An exposed strand edge beside a helix poses a double chemical problem: a binder has to satisfy backbone hydrogen bonds while covering nonpolar side chains ringed by charged ones. That was the site here, on a Roadblock/LAMTOR2 domain-containing protein from Rubrobacter xylanophilus. All structures were modeled, so every effect on binding is a prediction rather than a measurement.

Target sequence: MTEKSGEREGRDLEQVLADLRALSPDIRSCAVLTREGKLLGTSHPEGVDRERVQAMLGALTGLLDGVARENGKERVVQARVRADGGYVLVVRMEGGAALAAITGLDARLGLALYDMRNARAEIERAIEEVAR

Starting minibinder, 93 residues: SELELEIEFDSGLTIHVEMSEAKKGKYRIRIRIRGEEFEVEVEREDGKLTFRFRRGGDKPVTITVDAEDNWEDFIIQALANAIFIARKYLEKH

Here is the predicted structure of the unmutated complex.
């Protein structure tokens, strides 16, 4: 696997994620992960501990995948975690990938989730273009 | 509660989970599924994570696993195992 492939994928997908953050200001960090929690692309503000955030999102996505598998054919469509520092929001895409975002405690969660759901189509296209 | 998790499925099912630390190294995880509430106790000690669950007159369930190294992975591990215990109970009842 080459850095060039990761750079090309990250550039297209990561621009879509940056645009999402610009559209939805309550979203701090966001990422797209496979069903199993493997990172496909990210967008973070300055000063974020990127490794820690990405590991946490991967672990959460893996949890959601595990819960769905134990429940047979049901799919997780959305999840919300509230912790002392804010929220983690997850929405599933039709292809099985997850879009995850981190917000503060004062976030307008309905608006952030709406923006996340609306971004899914463009994110799916970005993922598919890399796979071609 | 220190942490809340809500999971929504395409079937319309929702799972709500709350986790809190009752004492140092002892956690309570409350799970609500299909109107039923479950409480799983979790103890972290000596690199092990022990889950205890009892409901009604059933024999208590105890499961022990190696604890994850970092805090975030531990939290996820605790939630995943507690949810598994509750769902397994519902399948049998």
């Amino acid at each position: 696997m080459t850095e060039k492939s990761g750079e090309r994928e990250g550039r297209d997908l990561e621009q879509v994620l940056a645009d999402l953050r610009a559209l939805s200001p309550d979203i701090r960090s966001c990422a797209v992960l496979t069903r199993e929690g493997k990172l496909l692309g990210t967008s973070h503000p300055e000063g974020v501990d990127r490794e820690r955030v990405q590991a946490m999102l991967g672990a959460l996505t893996g949890l959601l995948d595990g819960v769905a598998r134990e429940n047979g054919k049901e799919r997780v469509v959305q999840a919300r975690v509230r912790a002392d520092g804010g929220y983690v929001l997850v929405v599933r895409m039709e292809g099985g990938a997850a879009l995850a975002a981190i917000t503060g405690l004062d976030a307008r969660l309905g608006l952030a989730l709406y923006d996340m759901r609306n971004a899914r189509a463009e994110i799916e296209r970005a993922i598919e273009e890399v796979a071609r | 509660s220190e942490l809340e998790l809500e999971i929504e499925f395409d079937s319309g099912l929702t799972i709500h989970v709350e986790m809190s630390e009752a004492k140092k190294g002892k956690y309570r995880i409350r799970i609500r599924i299909r109107g039923e509430e479950f409480e799983v106790e979790v103890e972290r000690e000596d690199g092990k994570l022990t889950f205890r669950f009892r409901r009604g007159g059933d024999k208590p369930v105890t499961i022990t696993v190696d604890a994850e190294d970092n805090w975030e992975d531990f939290i996820i591990q605790a939630l995943a195992n507690a949810i598994f215990i509750a769902r397994k109970y519902l399948e049998k009842h």

The binder's first strand and the following loop paired with the target backbone between R75 and R82, while its helix lay across the target helix that carries M56, L63 and V67. Mutations below are always in the binder.

Trial 1 made L3V+E41D. L3, in the first strand, rested on target V81, while E41, in the fourth, had no lasting contact. The pair was predicted to be helpful and became the running best. V3 only grazed target V81 and R82, D41 stayed clear, and binder S1 gained a backbone hydrogen bond to target R82. The strand's end may have settled better, but neither mutation was tested alone.

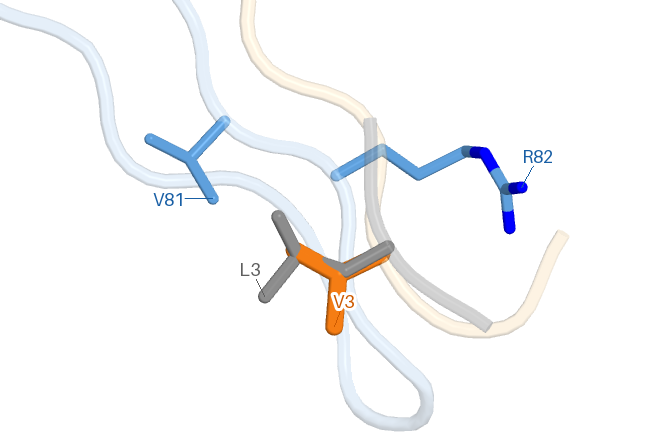
L3V near target V81 and R82, with the old side chain gray, the new one orange and target residues blue. Dashes in these pictures mark polar contacts in a single prediction; some don't hold up in repeat predictions, and the text doesn't count them.

Trial 2 tried D10R+K88R. Loop residue D10 hydrogen-bonded to the backbone of target R75, and helix residue K88 had no steady partner. The predicted effect was harmless, and the running best stood. R10 kept the backbone pairing and reached target V77, but its positive charge near R75 may have offset any gain.

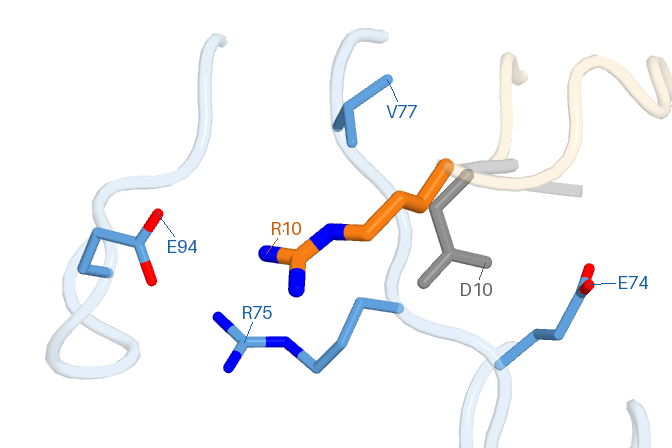
D10R beside target E74, R75 and V77.

In trial 3, I7V+E8G shortened two first-strand residues. I7 touched target L64 and V76, while E8 paired with and lay against target V77 and Q78. This was predicted to be harmful. V7 kept both partners, but G8 retained only the backbone bonds. Lost packing and glycine's flexibility were plausible costs, though the smaller valine could have contributed.

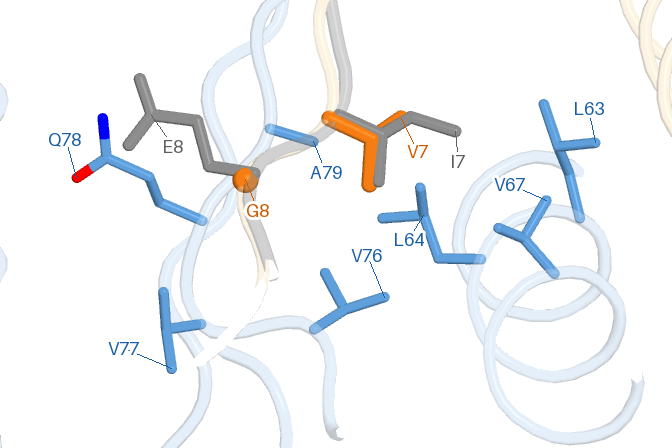
I7V+E8G with target L64, V76, V77 and Q78.

Trial 4 was F9H+I15M. F9, ending the first strand, sat against target V67, E74, R75 and V76, and I15, in the second strand, brushed V67. The prediction was harmful. M15 still brushed target V67, but H9 lost it, suggesting that a smaller, more polar ring covered this patch less well.

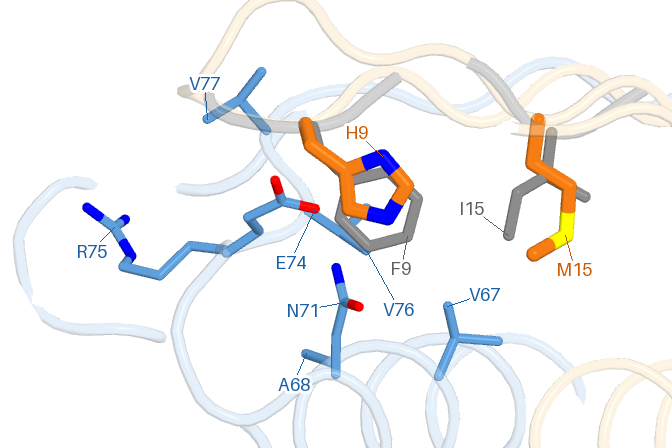
F9H+I15M among target V67, E74, R75 and V76.

Trial 5, S1W+F9Y, changed that same ring and the terminal serine bonded to target R82. It was predicted to be very harmful. W1 found no stable contact and Y9 lost target V67. The binder helix also lost contacts with target M56 and L63, although the strand gained some with target R80, V81 and R82. Either mutation might have shifted how the binder sat.

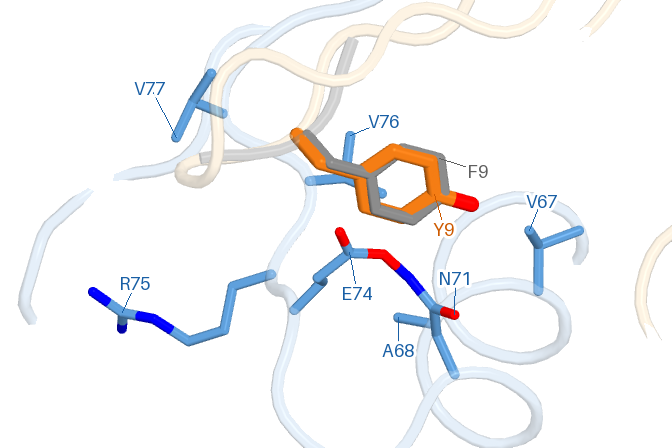
F9Y with target V67, E74, R75 and V76.

Trial 6 combined D10E+L13E, at the loop residue paired with target R75 and a second-strand leucine that skimmed target E74. Predicted to be harmless, it was not carried forward. E10 kept the backbone pairing and touched target V77, while E13 grazed target N71. Both positions seemed exposed enough to accept a glutamate.

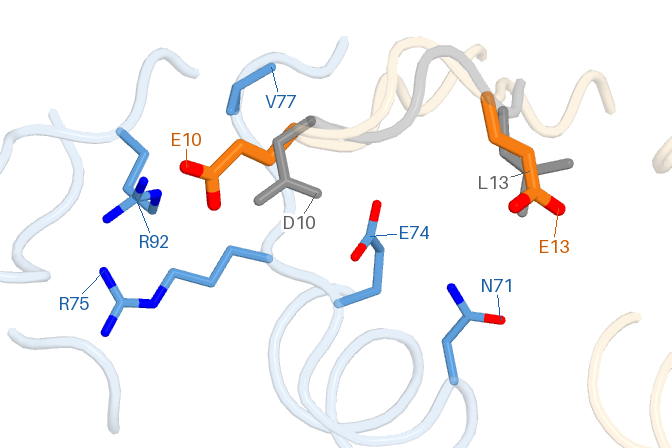
D10E+L13E near target N71, E74, R75 and V77.

Trial 7 put A80E+R87L into the helix. A80 touched target L63, and R87 leaned on and hydrogen-bonded to target N71. The combination was predicted to be helpful and joined the running best. E80 still touched L63, and L87 lay against target E70 and N71. Binder R34 now hydrogen-bonded to N71, binder I83 reached target V67, and binder F9 traded V67 for N71. The helices may have fitted together better, though the credit could not be divided.

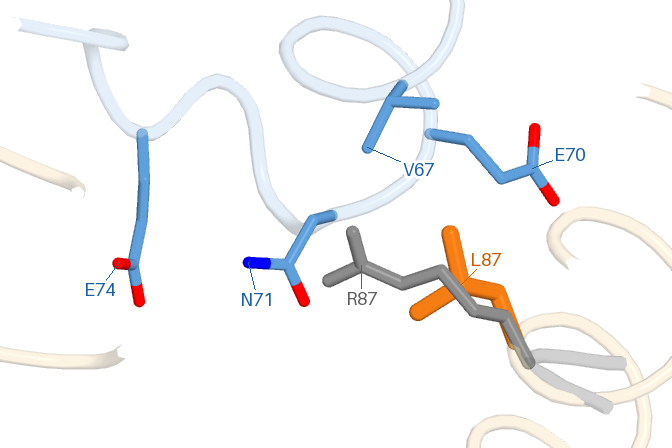
R87L facing target V67, E70, N71 and E74.

Trial 8 introduced F9D+S11N. F9 by then contacted target A68, N71, E74, R75 and V76, and loop residue S11 hydrogen-bonded to E74. The change was predicted to be harmful. D9 kept only target E74, a like charge, and N11 lost the hydrogen bond. Replacing a broad ring with a small acid probably cost packing and added repulsion.

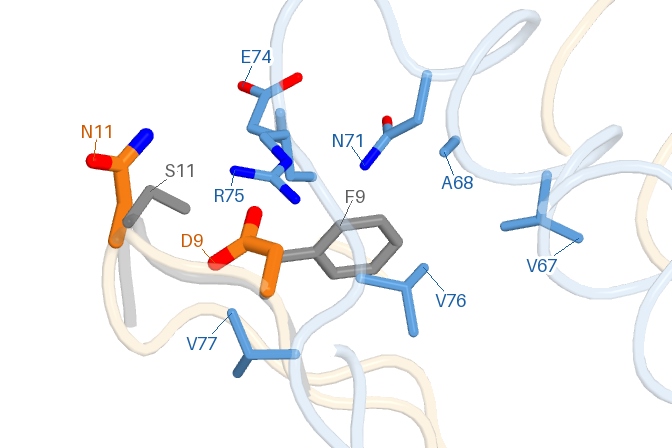
F9D+S11N with target A68, N71, E74, R75 and V76.

In trial 9, L5I+I83R altered a strand residue lightly touching target L63, R80 and V81, and the helix residue on target V67. This pair was predicted to be very harmful. I5 settled on V81, and R83 kept V67 while forming a salt bridge with target E70, but binder S1 and R34 lost their hydrogen bonds to the target. Placing a charge against valine may have cost more than the bridge repaid.

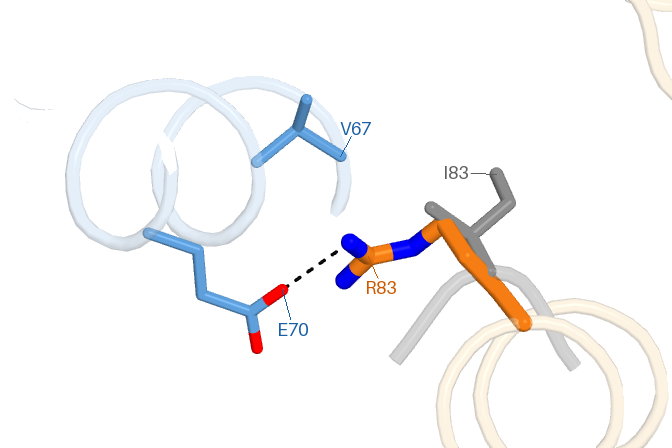
I83R beside target V67 and E70.

Trial 10 made L13Q+D73E. L13 skimmed target N71 and E74, and helix residue D73 skimmed target A55, M56 and A59. The predicted effect was helpful, and both entered the running best. Q13 hydrogen-bonded to N71 and E74, while E73 stayed peripheral. An amide can both donate and accept hydrogen bonds, which likely suited this polar rim, although L13Q was never tested alone.

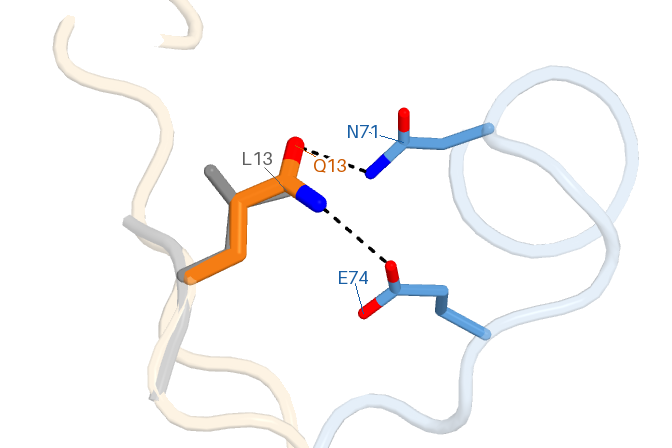
L13Q beside target N71 and E74.

Trial 11, I15V+I83E, replaced the isoleucine brushing target V67 and N71 and the one pressed against V67. It was predicted to be very harmful. V15 lost contact, E83 remained on V67, and binder Q13 lost its hydrogen bonds to the target. Together with trial 9, this suggested that position 83 disfavored either charge, though both trials carried a second mutation.

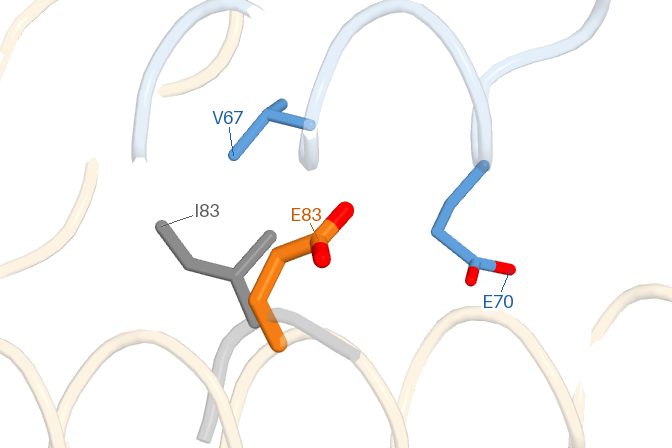
I83E with target V67 and E70.

Trial 12 shortened two acids with E2D+E72D. Strand residue E2 grazed target R82, A83 and D84, while helix residue E72 formed a salt bridge with target R52 and touched M56. The swap was predicted to be harmless, leaving the running best unchanged. The aspartates kept those contacts, so length apparently mattered little here.

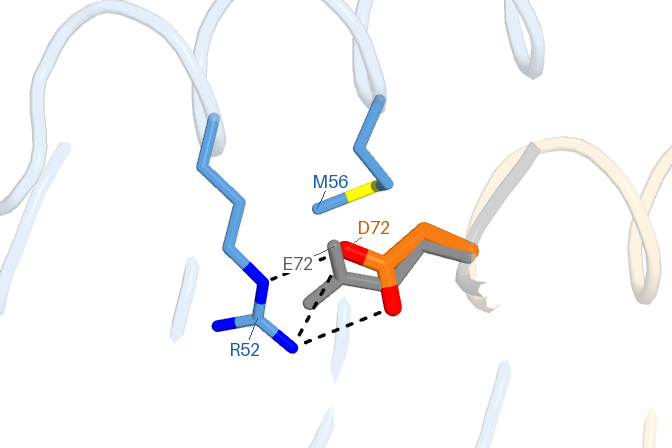
E72D near target R52 and M56.

Trial 13 was R34S+I76Y. Loop residue R34 bonded to target N71, and helix residue I76 covered target M56, A59, L60 and L63. The outcome was predicted to be harmful. S34 lost the bond, Y76 exchanged M56 for target V81, and binder Q13 lost its bond to target E74. The bulkier ring, the thinner polar network or both could have been responsible.

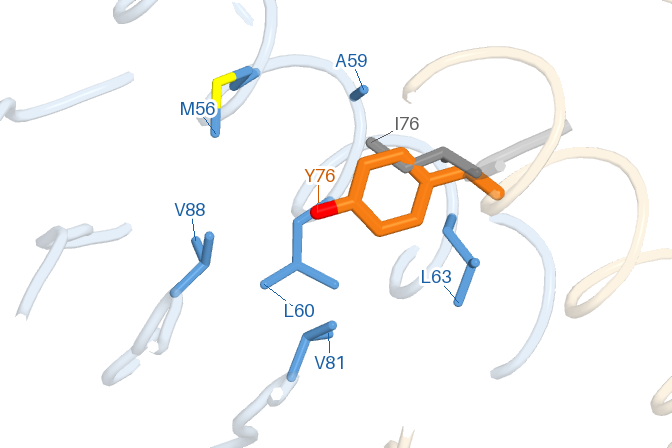
I76Y among target M56, A59, L60, L63 and V81.

Trial 14 paired I7N+L87Y, where I7 lay on target L64 and V76, and L87 on target E70 and N71. The prediction was very harmful. Y87 kept its partners and added a hydrogen bond to N71, but N7 lost L64. A polar amide in a nonpolar recess was the likelier problem.

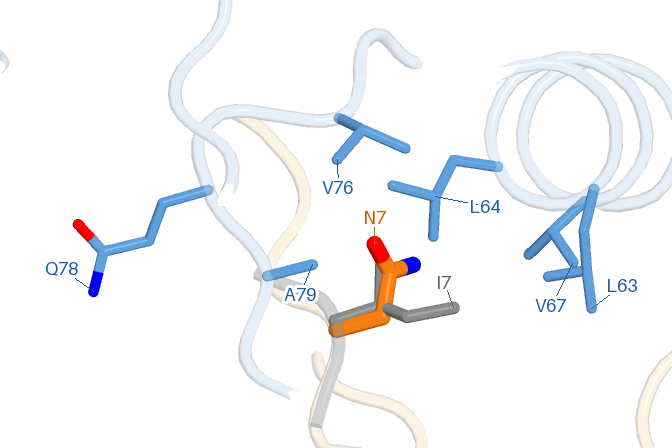
I7N with target L63, L64, V67 and V76.

In trial 15, S1F+I7K changed the serine now just grazing target R82 and the isoleucine on target L64 and V76. It was predicted to be very harmful. The binder could not be placed reliably, so no contacts were available to explain the result. Burying a lysine was one plausible cause.

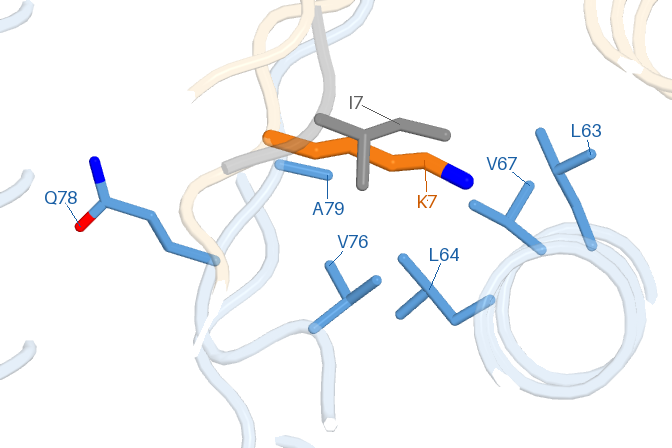
I7K near target L64, V67 and V76.

Trial 16 tried L5F+F84L. L5 touched target L63, and helix residue F84 covered target G66, V67 and E70. The exchange was predicted to be harmless and was not kept. F5 spread over target L60, L63, L64 and V81, while L84 lost G66. A gain and a loss may have cancelled.

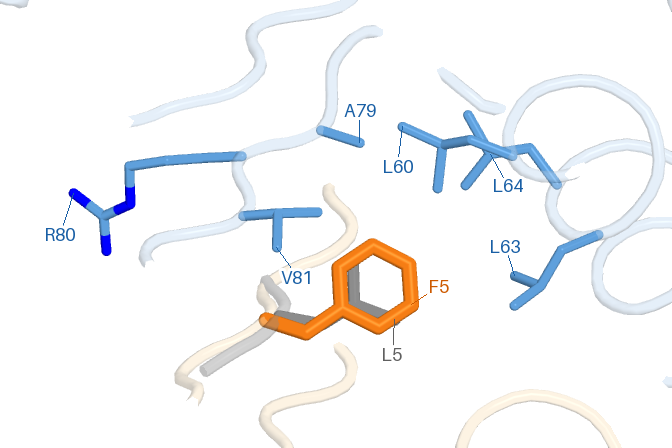
L5F among target L60, L63, L64 and V81.

Trial 17, I7Y+I76M, replaced the isoleucine on target L64 and V76 and the one on target M56, A59, L60 and L63. Its predicted effect was very harmful. Y7 added target V67, and M76 left M56 and A59 while reaching target V81. Tyrosine may have crowded the recess, or methionine may have left too much of the target helix uncovered.

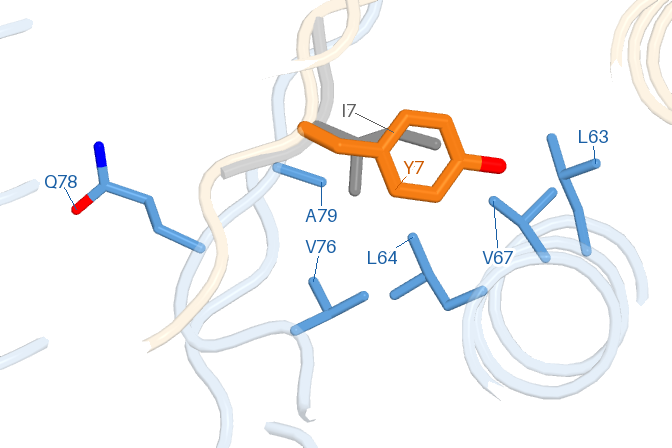
I7Y with target L64, V67 and V76.

Trial 18 made I7L+D10G. I7 again started on target L64 and V76, while D10 paired with target R75, close to the like charge of target E74. This was predicted to be harmless, and the running best stayed. L7 touched target V67, V76 and A79, and G10 kept the backbone pairing. Leucine lost L64 just as asparagine had, so nonpolar character and size seemed to matter more than that particular contact.

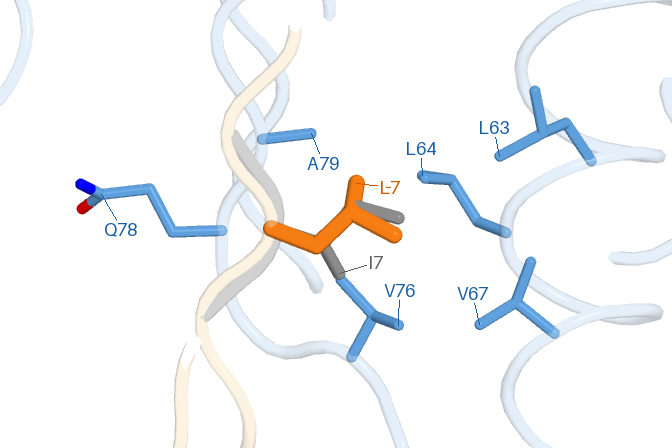
I7L beside target L64, V67, V76 and A79.

The overall best was the design from trial 10, carrying L3V+L13Q+E41D+D73E+A80E+R87L. It was predicted to be far better than the start, with a confidently modeled interface.

Final sequence: SEVELEIEFDSGQTIHVEMSEAKKGKYRIRIRIRGEEFEVDVEREDGKLTFRFRRGGDKPVTITVDAEDNWEEFIIQALENAIFIALKYLEKH

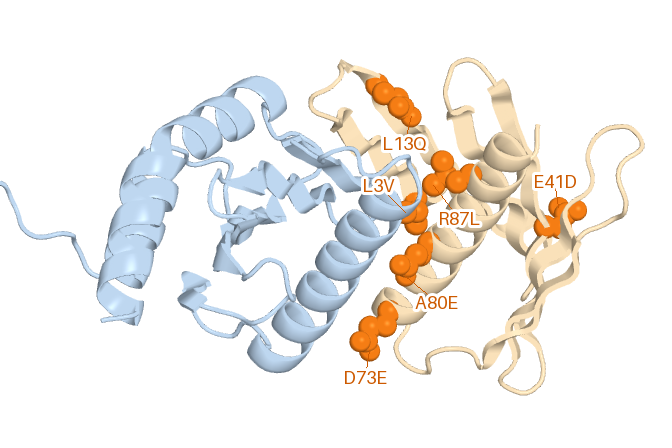
The final complex, with the target pale blue, the binder pale orange and side chains that differ from the start as orange spheres.

The predictions favored a binder whose positions 4, 6, 8 and 10 paired with the target backbone from R82 back to R75. Along that stretch, they favored isoleucine or leucine at 7 and phenylalanine at 9, while 10 tolerated either charge or glycine. On the binder helix, they favored isoleucines at 76 and 83 over the target's nonpolar face, and E80 together with L87, with either acid serving at 72 opposite target R52. At the rim, the favored design used binder S11, Q13 and R34 to hydrogen-bond with target N71 or E74.

Since every mutation came paired with another, the warnings were inferences: avoid polar, charged or aromatic residues at binder position 7, glycine at 8, more polar replacements at 9, tyrosine or methionine at 76, and charge at 83, even where it offers a salt bridge.